# Mutating an antibody Fv against an ArsR/SmtB family transcription factor

Our target was an ArsR/SmtB family transcription factor from Gammaproteobacteria.

Target sequence: MSLPTSESLCSPQLFFKALAEPTRLKIILLLFKKTELCVCDFTQVFAMEQPRISRYLAELKGFDLIVGERRGKWVYYRLNINAGDWRYDVIQTTLAQQADFIKTELATLLSADNCC

Starting Fv, numbered sequentially along each chain: VH: EVQLVESGAEVKKPGASVKVSCKASGYTFTDYEYHWVRQAPGQRLEWMGWIIARHGETKYSQKFQDRVTITRDTSASTAYMELSSLRSEDTAIYYCARSRGRSRRRRRDDDDDDNMYWGQGTLVTVSS VL: QSALTQPASVSGSPGQSITISCTGTSSDGVSFDEVSWFQQHPGKAPKLMLYDVSKRASGVSSRFSGSKSGNTASLTISGLQAEDEADYYCSSDNVIGEMVFGGGTKLTVL

A model of the two together, with the target as the first chain:
């Protein structure tokens, strides 16, 4: 998937394109529910190796939907979408109506020993 | 020593706004999120929203989102909650509480108190 | 709008054990893996007693324990003492991450 240009990052088409892939959508919904997560959280949740998770995160960063912040040896990711943004409302409504979509992933985050 | 100290009691008329402050000391203010919870006399606790001190991100209860604004001043280690268009039913004690392991995945290094540590509360009375 | 139901009151005698329930009323599911319990004495701020169902906050007596089964979380206080007389609130997050409190339970020690 090609990365968007800066002038098209807020377009509805690109936003929904970013969410049309199941893993990217789950990452966005998990970050809405649990504010910030690091790469190892996602490797646990999805049972995927770090290079694969990092690729999904890079794609979402390219869509300007997440930001990373380094704290010590770990990078923590959060949504780059705030209350008052129409995209925030779309994500909130999706989670409110379709919470089962990330049910298994959330259960893992709440019960598993974490790495960061 | 960890402290959360809220501003003093307020008396307001209907239609006014109130801004309650919550000053942190004894720890790094920006490591935490700050919740605002109110309690009307004889009533249950009611969550209003939170702010992440580091970058100012907020989340609001759907009930209050049209009237509440939560902010912070990192240089003053202080969080604020402003409630507008006050009504008599807004008469309540307004609490701030800090957390680090509540709005995000709890981490191995988080303290037990990082789940929720409360200020003393601020009484706001709305009367005509 | 609250999805958490608690009994309005419970009572017990010194030395007895009592249990306070916290039951979800919404099919959309409040997470019962993250239930917290707060104690509130009259005129005081709430105090965290338990988090993540059964983990005790710092300085909380082992007389306080927590559990869950299905959509019900429980706080158990063993060896009941006069100072345990207070209001008790359960809380958790709803599906969109908003914090929700139960209606509270007044514990009377007779």
């Amino acid at each position: 998937m090609s990365l968007p240009t800066s002038e098209s990052l807020c377009s509805p088409q690109l936003f929904f394109k970013a969410l049309a892939e199941p893993t990217r959508l789950k990452i966005i919904l998990l970050l809405f529910k649990k504010t910030e997560l690091c790469v190892c959280d996602f490797t646990q949740v999805f049972a995927m190796e770090q290079p694969r998770i990092s690729r999904y995160l890079a794609e979402l960063k390219g869509f300007d939907l997440i930001v990373g912040e380094r704290r010590g040896k770990w990078v923590y990711y959060r949504l780059n979408i705030n209350a008052g943004d129409w995209r925030y409302d779309v994500i909130q409504t999706t989670l409110a109506q379709q919470a089962d979509f990330i049910k298994t992933e959330l259960a893992t985050l709440l019960s598993a020993d974490n790495c960061c | 020593e960890v402290q959360l100290v809220e501003s003093g009691a307020e008396v307001k008329k209907p239609g006014a706004s109130v801004k309650v402050s919550c000053k942190a000391s004894g720890y790094t203010f920006t490591d935490y999120e700050y919740h605002w919870v109110r309690q009307a006399p004889g009533q249950r606790l009611e969550w209003m929203g939170w702010i992440i001190a580091r970058h100012g991100e907020t989340k609001y209860s759907q009930k209050f989102q049209d009237r509440v604004t939560i902010t912070r001043d990192t240089s003053a280690s202080t969080a604020y909650m402003e409630l507008s268009s006050l009504r008599s039913e807004d008469t309540a004690i307004y609490y701030c509480a800090r957390s680090r392991g509540r709005s995000r995945r709890r981490r191995r290094d988080d303290d037990d108190d990082d789940n929720m540590y409360w200020g003393q509360g601020t009484l706001v009375t709305v009367s005509s | 709008q609250s999805a958490l139901t608690q009994p309005a009151s419970v009572s017990g005698s010194p030395g007895q054990s009592i249990t306070i329930s916290c039951t979800g009323t919404s099919s959309d599911g409040v997470s019962f893996d993250e239930v917290s319990w707060f104690q509130q004495h009259p005129g005081k701020a709430p105090k965290l007693m338990l988090y993540d169902v059964s983990k005790r906050a710092s300085g909380v007596s082992s007389r306080f324990s927590g559990s869950k089964s299905g959509n019900t979380a429980s706080l158990t206080i063993s060896g009941l003492q006069a100072e345990d007389e207070a209001d008790y609130y359960c809380s958790s997050d709803n599906v969109i991450g908003e914090m929700v409190f139960g209606g509270g339970t007044k514990l009377t020690v007779l």

Every structure and outcome here came from computer prediction, and none from laboratory measurement.

## Step 1: Heavy-chain Arg105→Phe / light-chain Asp93→Gln

With these mutations in place, the binder was predicted to underperform the starting Fv, our first working design. Arg105, in CDR-H3, had formed a salt bridge with target Asp41 and hydrogen bonds to Gln44 and nearby backbone. Phenylalanine, unable to do either, lay against target Arg71 in a shifted pose, and neighboring loop contacts disappeared. Position 93 stayed peripheral, so I suspect the lost arginine.

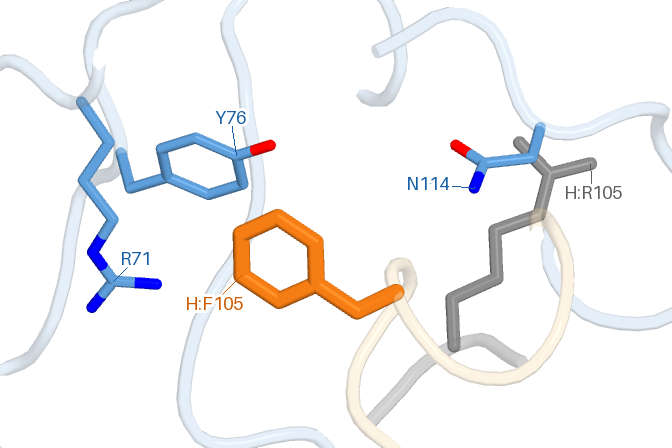
Heavy-chain Arg105→Phe near target Arg71, Tyr76 and Asn114, with the old binder overlaid on the new pose (old side chain gray, new orange, target blue). Dashes in these pictures mark polar contacts in a single prediction; the text counts only contacts that most of the models share.

## Step 2: Heavy-chain Ser103→Asn / light-chain Asn94→Gln

We evaluated this pair for its effect on binding, and the prediction was strongly unfavorable. Both CDR3 side chains grew. Gln94 kept the backbone hydrogen bond to target Lys33, but Asn103 lost serine's backbone bond to target Thr35. The pose shifted, and heavy-chain Lys59 and Gln62 lost their bonds too. Perhaps there was little room for larger residues.

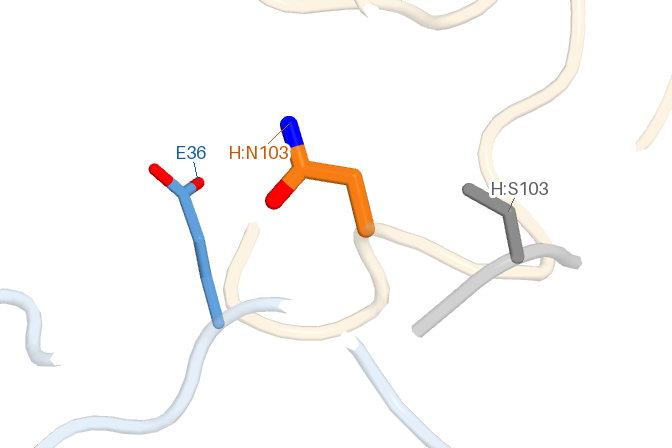
Heavy-chain Ser103→Asn beside target Glu36, with the old binder overlaid on the new pose.

## Step 3: Heavy-chain Lys59→Ile / Arg107→Asn

Built from the working design, this variant was by far the weaker predicted binder. Lys59, in CDR-H2, had hydrogen-bonded to the backbone of target Phe32, while Arg107, in CDR-H3, had paired with target Asp41. With both positive charges gone, no reliable pose emerged, so we had no new contacts to examine.

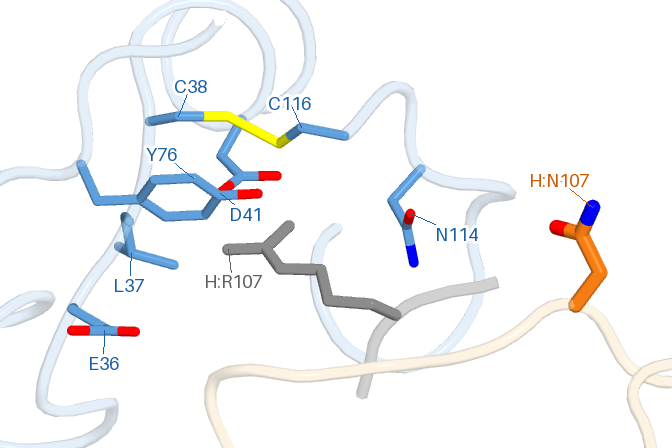
Heavy-chain Arg107→Asn, overlaid on the earlier pose, near target Cys38, Asp41 and Cys116.

## Step 4: Heavy-chain Thr58→Ile / Asn115→Phe

Carrying these mutations, the binder was expected to match the working design. Thr58, in CDR-H2, had only grazed target Tyr88, and Asn115, in CDR-H3, had no lasting partner. Neither hydrophobic replacement found one, so we left both behind.

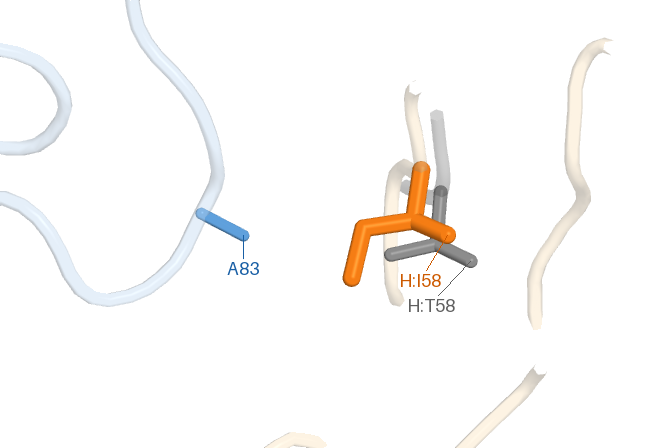
Heavy-chain Thr58→Ile near target Ala83.

## Step 5: Heavy-chain Glu57→Gln / Arg102→Ser

For this pair, the computed effect on binding was favorable. Both original residues had made only glancing contact. Now Gln57, in CDR-H2, rested against target Arg78 and hydrogen-bonded to the backbone of Leu79, while Ser102, in CDR-H3, bonded to target Glu36.

Glutamine can donate a hydrogen bond where glutamate cannot, and removing Arg102 may have eased repulsion near target Lys34. Either could have helped, even though heavy-chain Ser103 and Arg108 lost bonds. This became our working design.

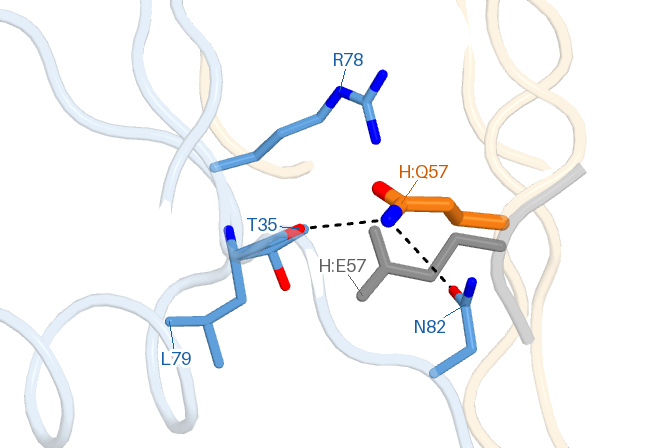
Heavy-chain Glu57→Gln among target Thr35, Arg78, Leu79 and Asn82.

## Step 6: Light-chain Asp28→His / Asp93→Ser

This variant of the new working design was predicted to bind neither more strongly nor more weakly. Position 28, in CDR-L1, stayed clear of the target, and position 93 still just brushed target Lys33. Heavy-chain Arg105 lost its salt bridge to target Asp41 at no evident net cost. We kept neither mutation.

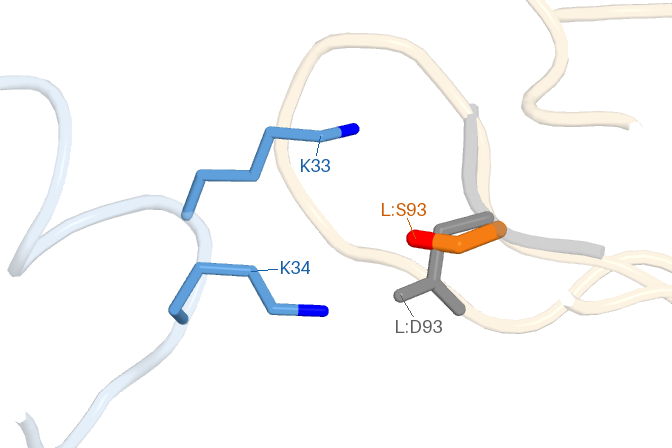
Light-chain Asp93→Ser near target Lys33 and Lys34.

## Step 7: Heavy-chain Arg54→Ile / light-chain Asp93→Asn

With these two in place, modelled binding fell below the working design's. Arg54, in CDR-H2, had sat against target Arg71 despite their like charges. Isoleucine removed that repulsion but hardly reached the target, and Asn93 lost the faint contact with target Lys33. Since serine had been tolerated at 93, the long arginine's packing may have outweighed its awkward charge.

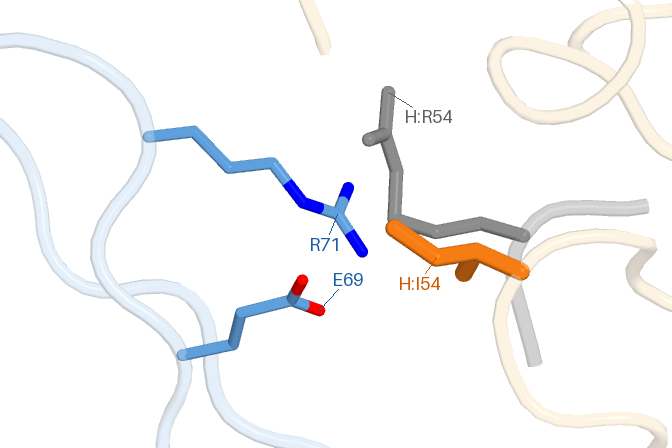
Heavy-chain Arg54→Ile near target Glu69 and Arg71.

## Step 8: Heavy-chain Ser102→Pro / light-chain Val95→Ile

Here the predicted effect on binding was neutral. Proline gave up serine's hydrogen bond to target Glu36. In CDR-L3, Ile95 lost valine's backbone bond to target Lys33, but added target Leu95 to its existing contact with Ala99. Extra packing may have offset the losses, and the working design stayed.

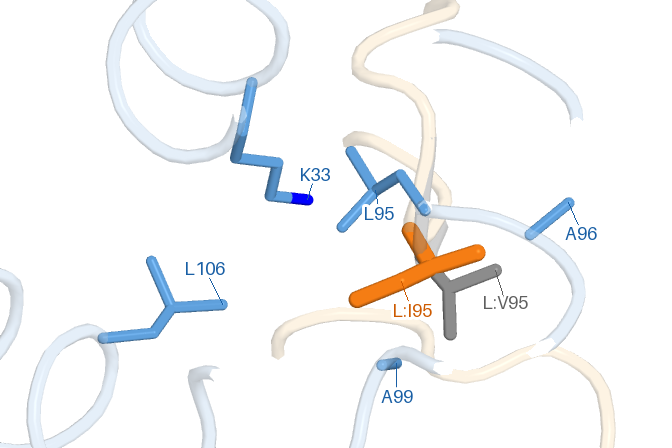
Light-chain Val95→Ile among target Lys33, Leu95, Ala96 and Ala99.

## Step 9: Heavy-chain Ser102→Ala / light-chain Ile96→Thr

This variant came out level with the working design in predicted binding, and was not kept. Ala102 made no lasting contact. Thr96, smaller and more polar than isoleucine, still lay against target Leu95 and Ala96 but let go of Gln92. Notice that we had now removed the Ser102 hydrogen bond twice without apparent penalty, suggesting it was dispensable.

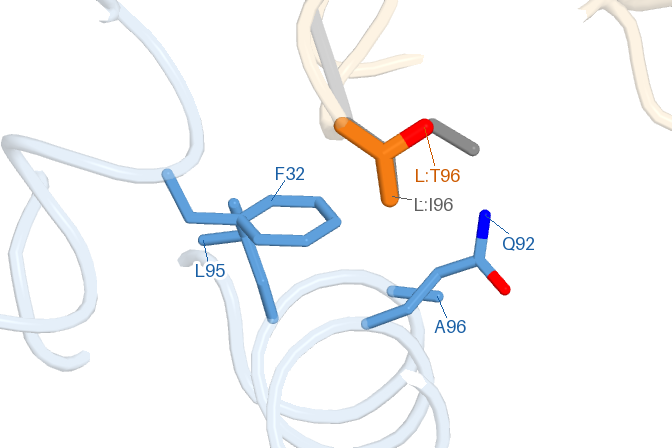
Light-chain Ile96→Thr near target Phe32, Gln92, Leu95 and Ala96.

## Step 10: Heavy-chain Glu33→Lys / light-chain Gly97→Ala

With this pair, the binder was predicted to outbind the working design. Heavy-chain position 33, in CDR-H1, had no stable contact before or after. In CDR-L3, Gly97 had only skimmed target Lys33, whereas alanine's methyl group gave it something to pack with.

The pose also shifted. Heavy-chain Lys59 switched from target Phe32 to Tyr88, heavy-chain Ser103 bonded to the backbone of target Lys34, and heavy-chain Arg105 released target Asp41. The methyl was a tempting explanation, but the charge reversal could have acted indirectly. We carried both mutations forward.

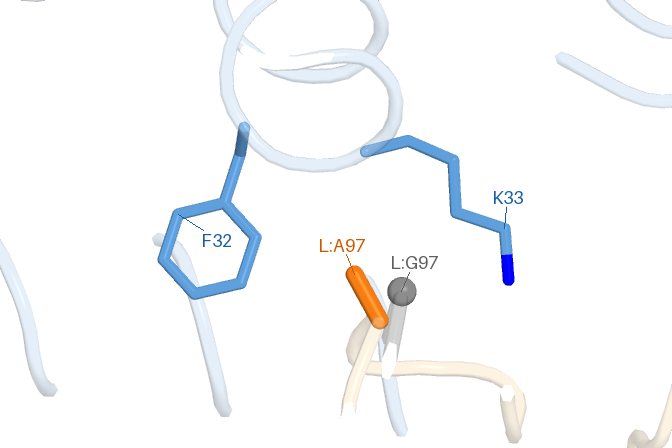
Light-chain Gly97→Ala beside target Phe32 and Lys33.

## Step 11: Heavy-chain His55→Tyr / Thr58→Val

We evaluated these CDR-H2 mutations next, and the computed call was neutral. His55 had hydrogen-bonded to target Glu36 and leaned on Arg78. The longer tyrosine kept Arg78 but bonded to Glu69 and Arg71 instead, while Val58 gained a backbone bond to target Asn82. However, heavy-chain Arg54 lost its packing on target Glu69 and Arg71, so tyrosine may simply have taken over a neighbor's job. We kept the working design.

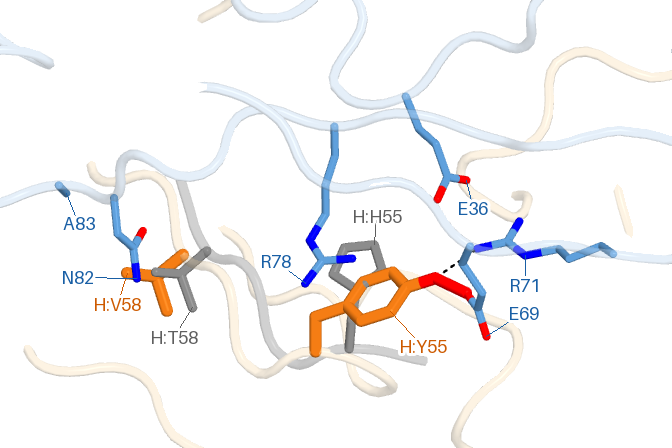
Heavy-chain His55→Tyr/Thr58→Val near target Glu36, Glu69, Arg71, Arg78 and Asn82.

## Step 12: Heavy-chain Ile52→Val / His55→Tyr

This variant was a weaker predicted binder than the working design. Tyr55 bonded to target Glu36, Glu69 and Arg71, but the shorter Val52 lost most of isoleucine's contact with target Thr35. Heavy-chain Ser103 and Arg104 also lost bonds to target backbone. Because tyrosine had been tolerated in the previous step, valine seemed the likelier cause, though we never saw it alone.

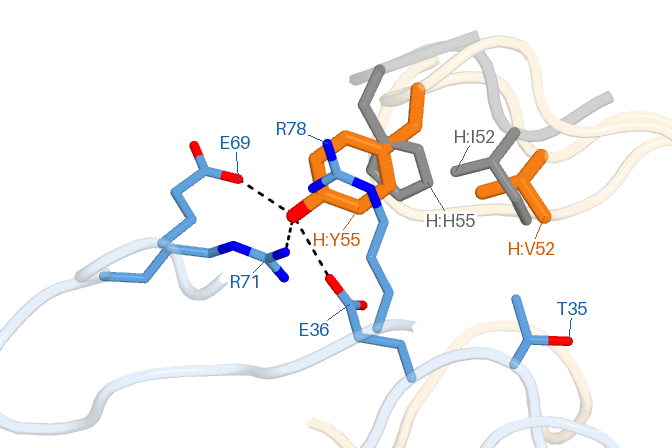
Heavy-chain Ile52→Val/His55→Tyr near target Thr35, Glu36, Glu69, Arg71 and Arg78.

## Step 13: Heavy-chain Gln57→Ile / Arg107→Tyr

With these mutations, the binder was expected to fall far short of the working design. By now, Gln57 only brushed the target around Arg78, and Arg107 only grazed target Asn114. Ile57 settled against Arg78, Tyr107 found no partner, and the pose moved, costing heavy-chain Arg105 its backbone bond to target Asn114. These modest contact changes did not explain so large a drop.

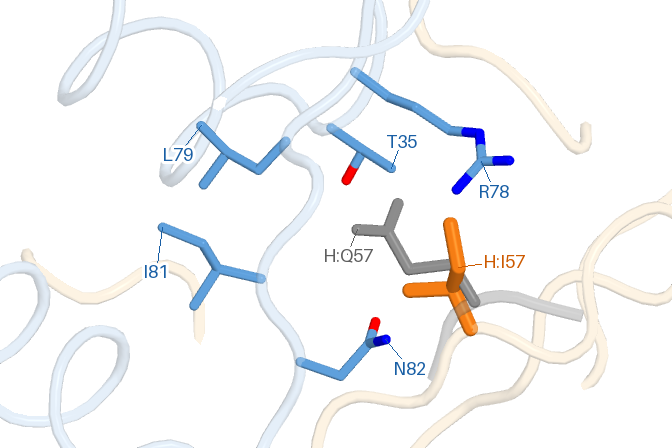
Heavy-chain Gln57→Ile among target Thr35, Arg78, Leu79, Ile81 and Asn82.

## Step 14: Heavy-chain Trp50→Tyr / Arg104→His

For this pair, the predicted effect on binding was neutral. In CDR-H2, the smaller Tyr50 loosened tryptophan's contact with target Thr35. In CDR-H3, Arg104 had made a salt bridge to target Asp41, packed against Leu109 and bonded to the backbone of Asp113, whereas histidine scarcely reached Asp41. Heavy-chain Gln57 gained a bond to target Asn82, but the contacts left this tolerance largely unexplained. Neither mutation was kept.

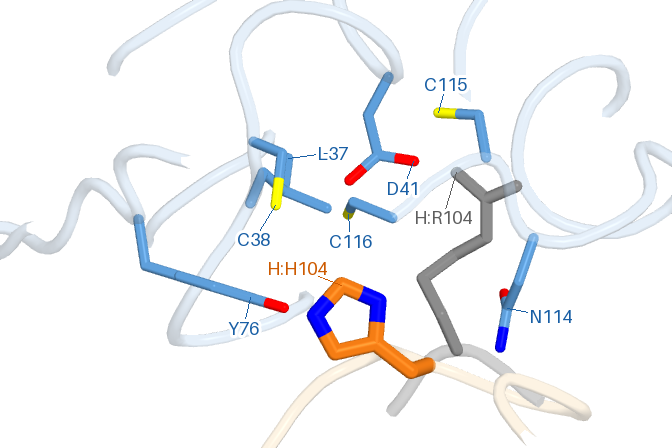
Heavy-chain Arg104→His near target Cys38, Asp41 and Asn114.

## The resulting design

Our best design came from step 10 and carried heavy-chain Glu33→Lys/Glu57→Gln/Arg102→Ser and light-chain Gly97→Ala. It was predicted to outbind the starting Fv, with a confidently modelled interface.

Final sequence: VH: EVQLVESGAEVKKPGASVKVSCKASGYTFTDYKYHWVRQAPGQRLEWMGWIIARHGQTKYSQKFQDRVTITRDTSASTAYMELSSLRSEDTAIYYCARSRGSSRRRRRDDDDDDNMYWGQGTLVTVSS VL: QSALTQPASVSGSPGQSITISCTGTSSDGVSFDEVSWFQQHPGKAPKLMLYDVSKRASGVSSRFSGSKSGNTASLTISGLQAEDEADYYCSSDNVIAEMVFGGGTKLTVL

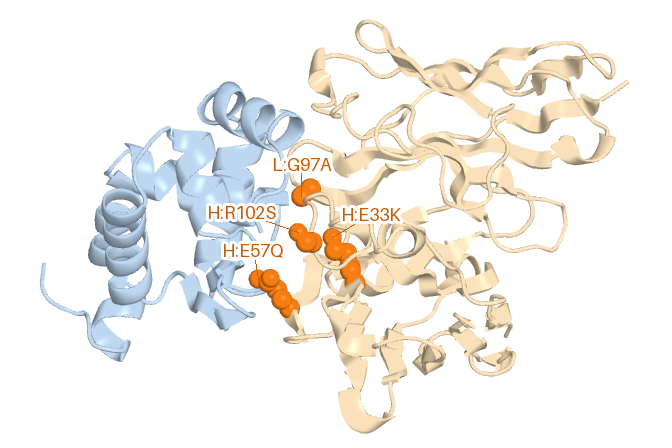
The final complex, with the target pale blue, the binder pale orange and the mutated side chains as orange spheres.

## What this target wanted

So what did the predictions favor? In heavy-chain CDR-H2, they favored Ile52 against target Thr35, the long Arg54 across target Glu69 and Arg71, and a polar ring at 55 against target Arg78. Gln57 and the hydrogen-bonding Lys59 were worth retaining.

In heavy-chain CDR-H3, they favored a small, uncharged residue at 102, serine at 103 beside target Lys34, and arginines at 105 and 107. Arg104 supplied the final salt bridge to target Asp41, though that bridge seemed replaceable.

Light-chain Asn94, Val95 and Ala97 gathered around target Lys33, and branched side chains at 95 and 96 suited the target helix around Ala96. Light-chain Asp33 and Glu34, never varied, lay against target Leu110, with Glu34 also pairing with target Lys34.

The predictions discouraged replacing heavy-chain Arg54, Lys59, Arg105 or Arg107, shortening heavy-chain Ile52, and enlarging heavy-chain Ser103 together with light-chain Asn94. Because every step paired two mutations, these preferences remained inferences.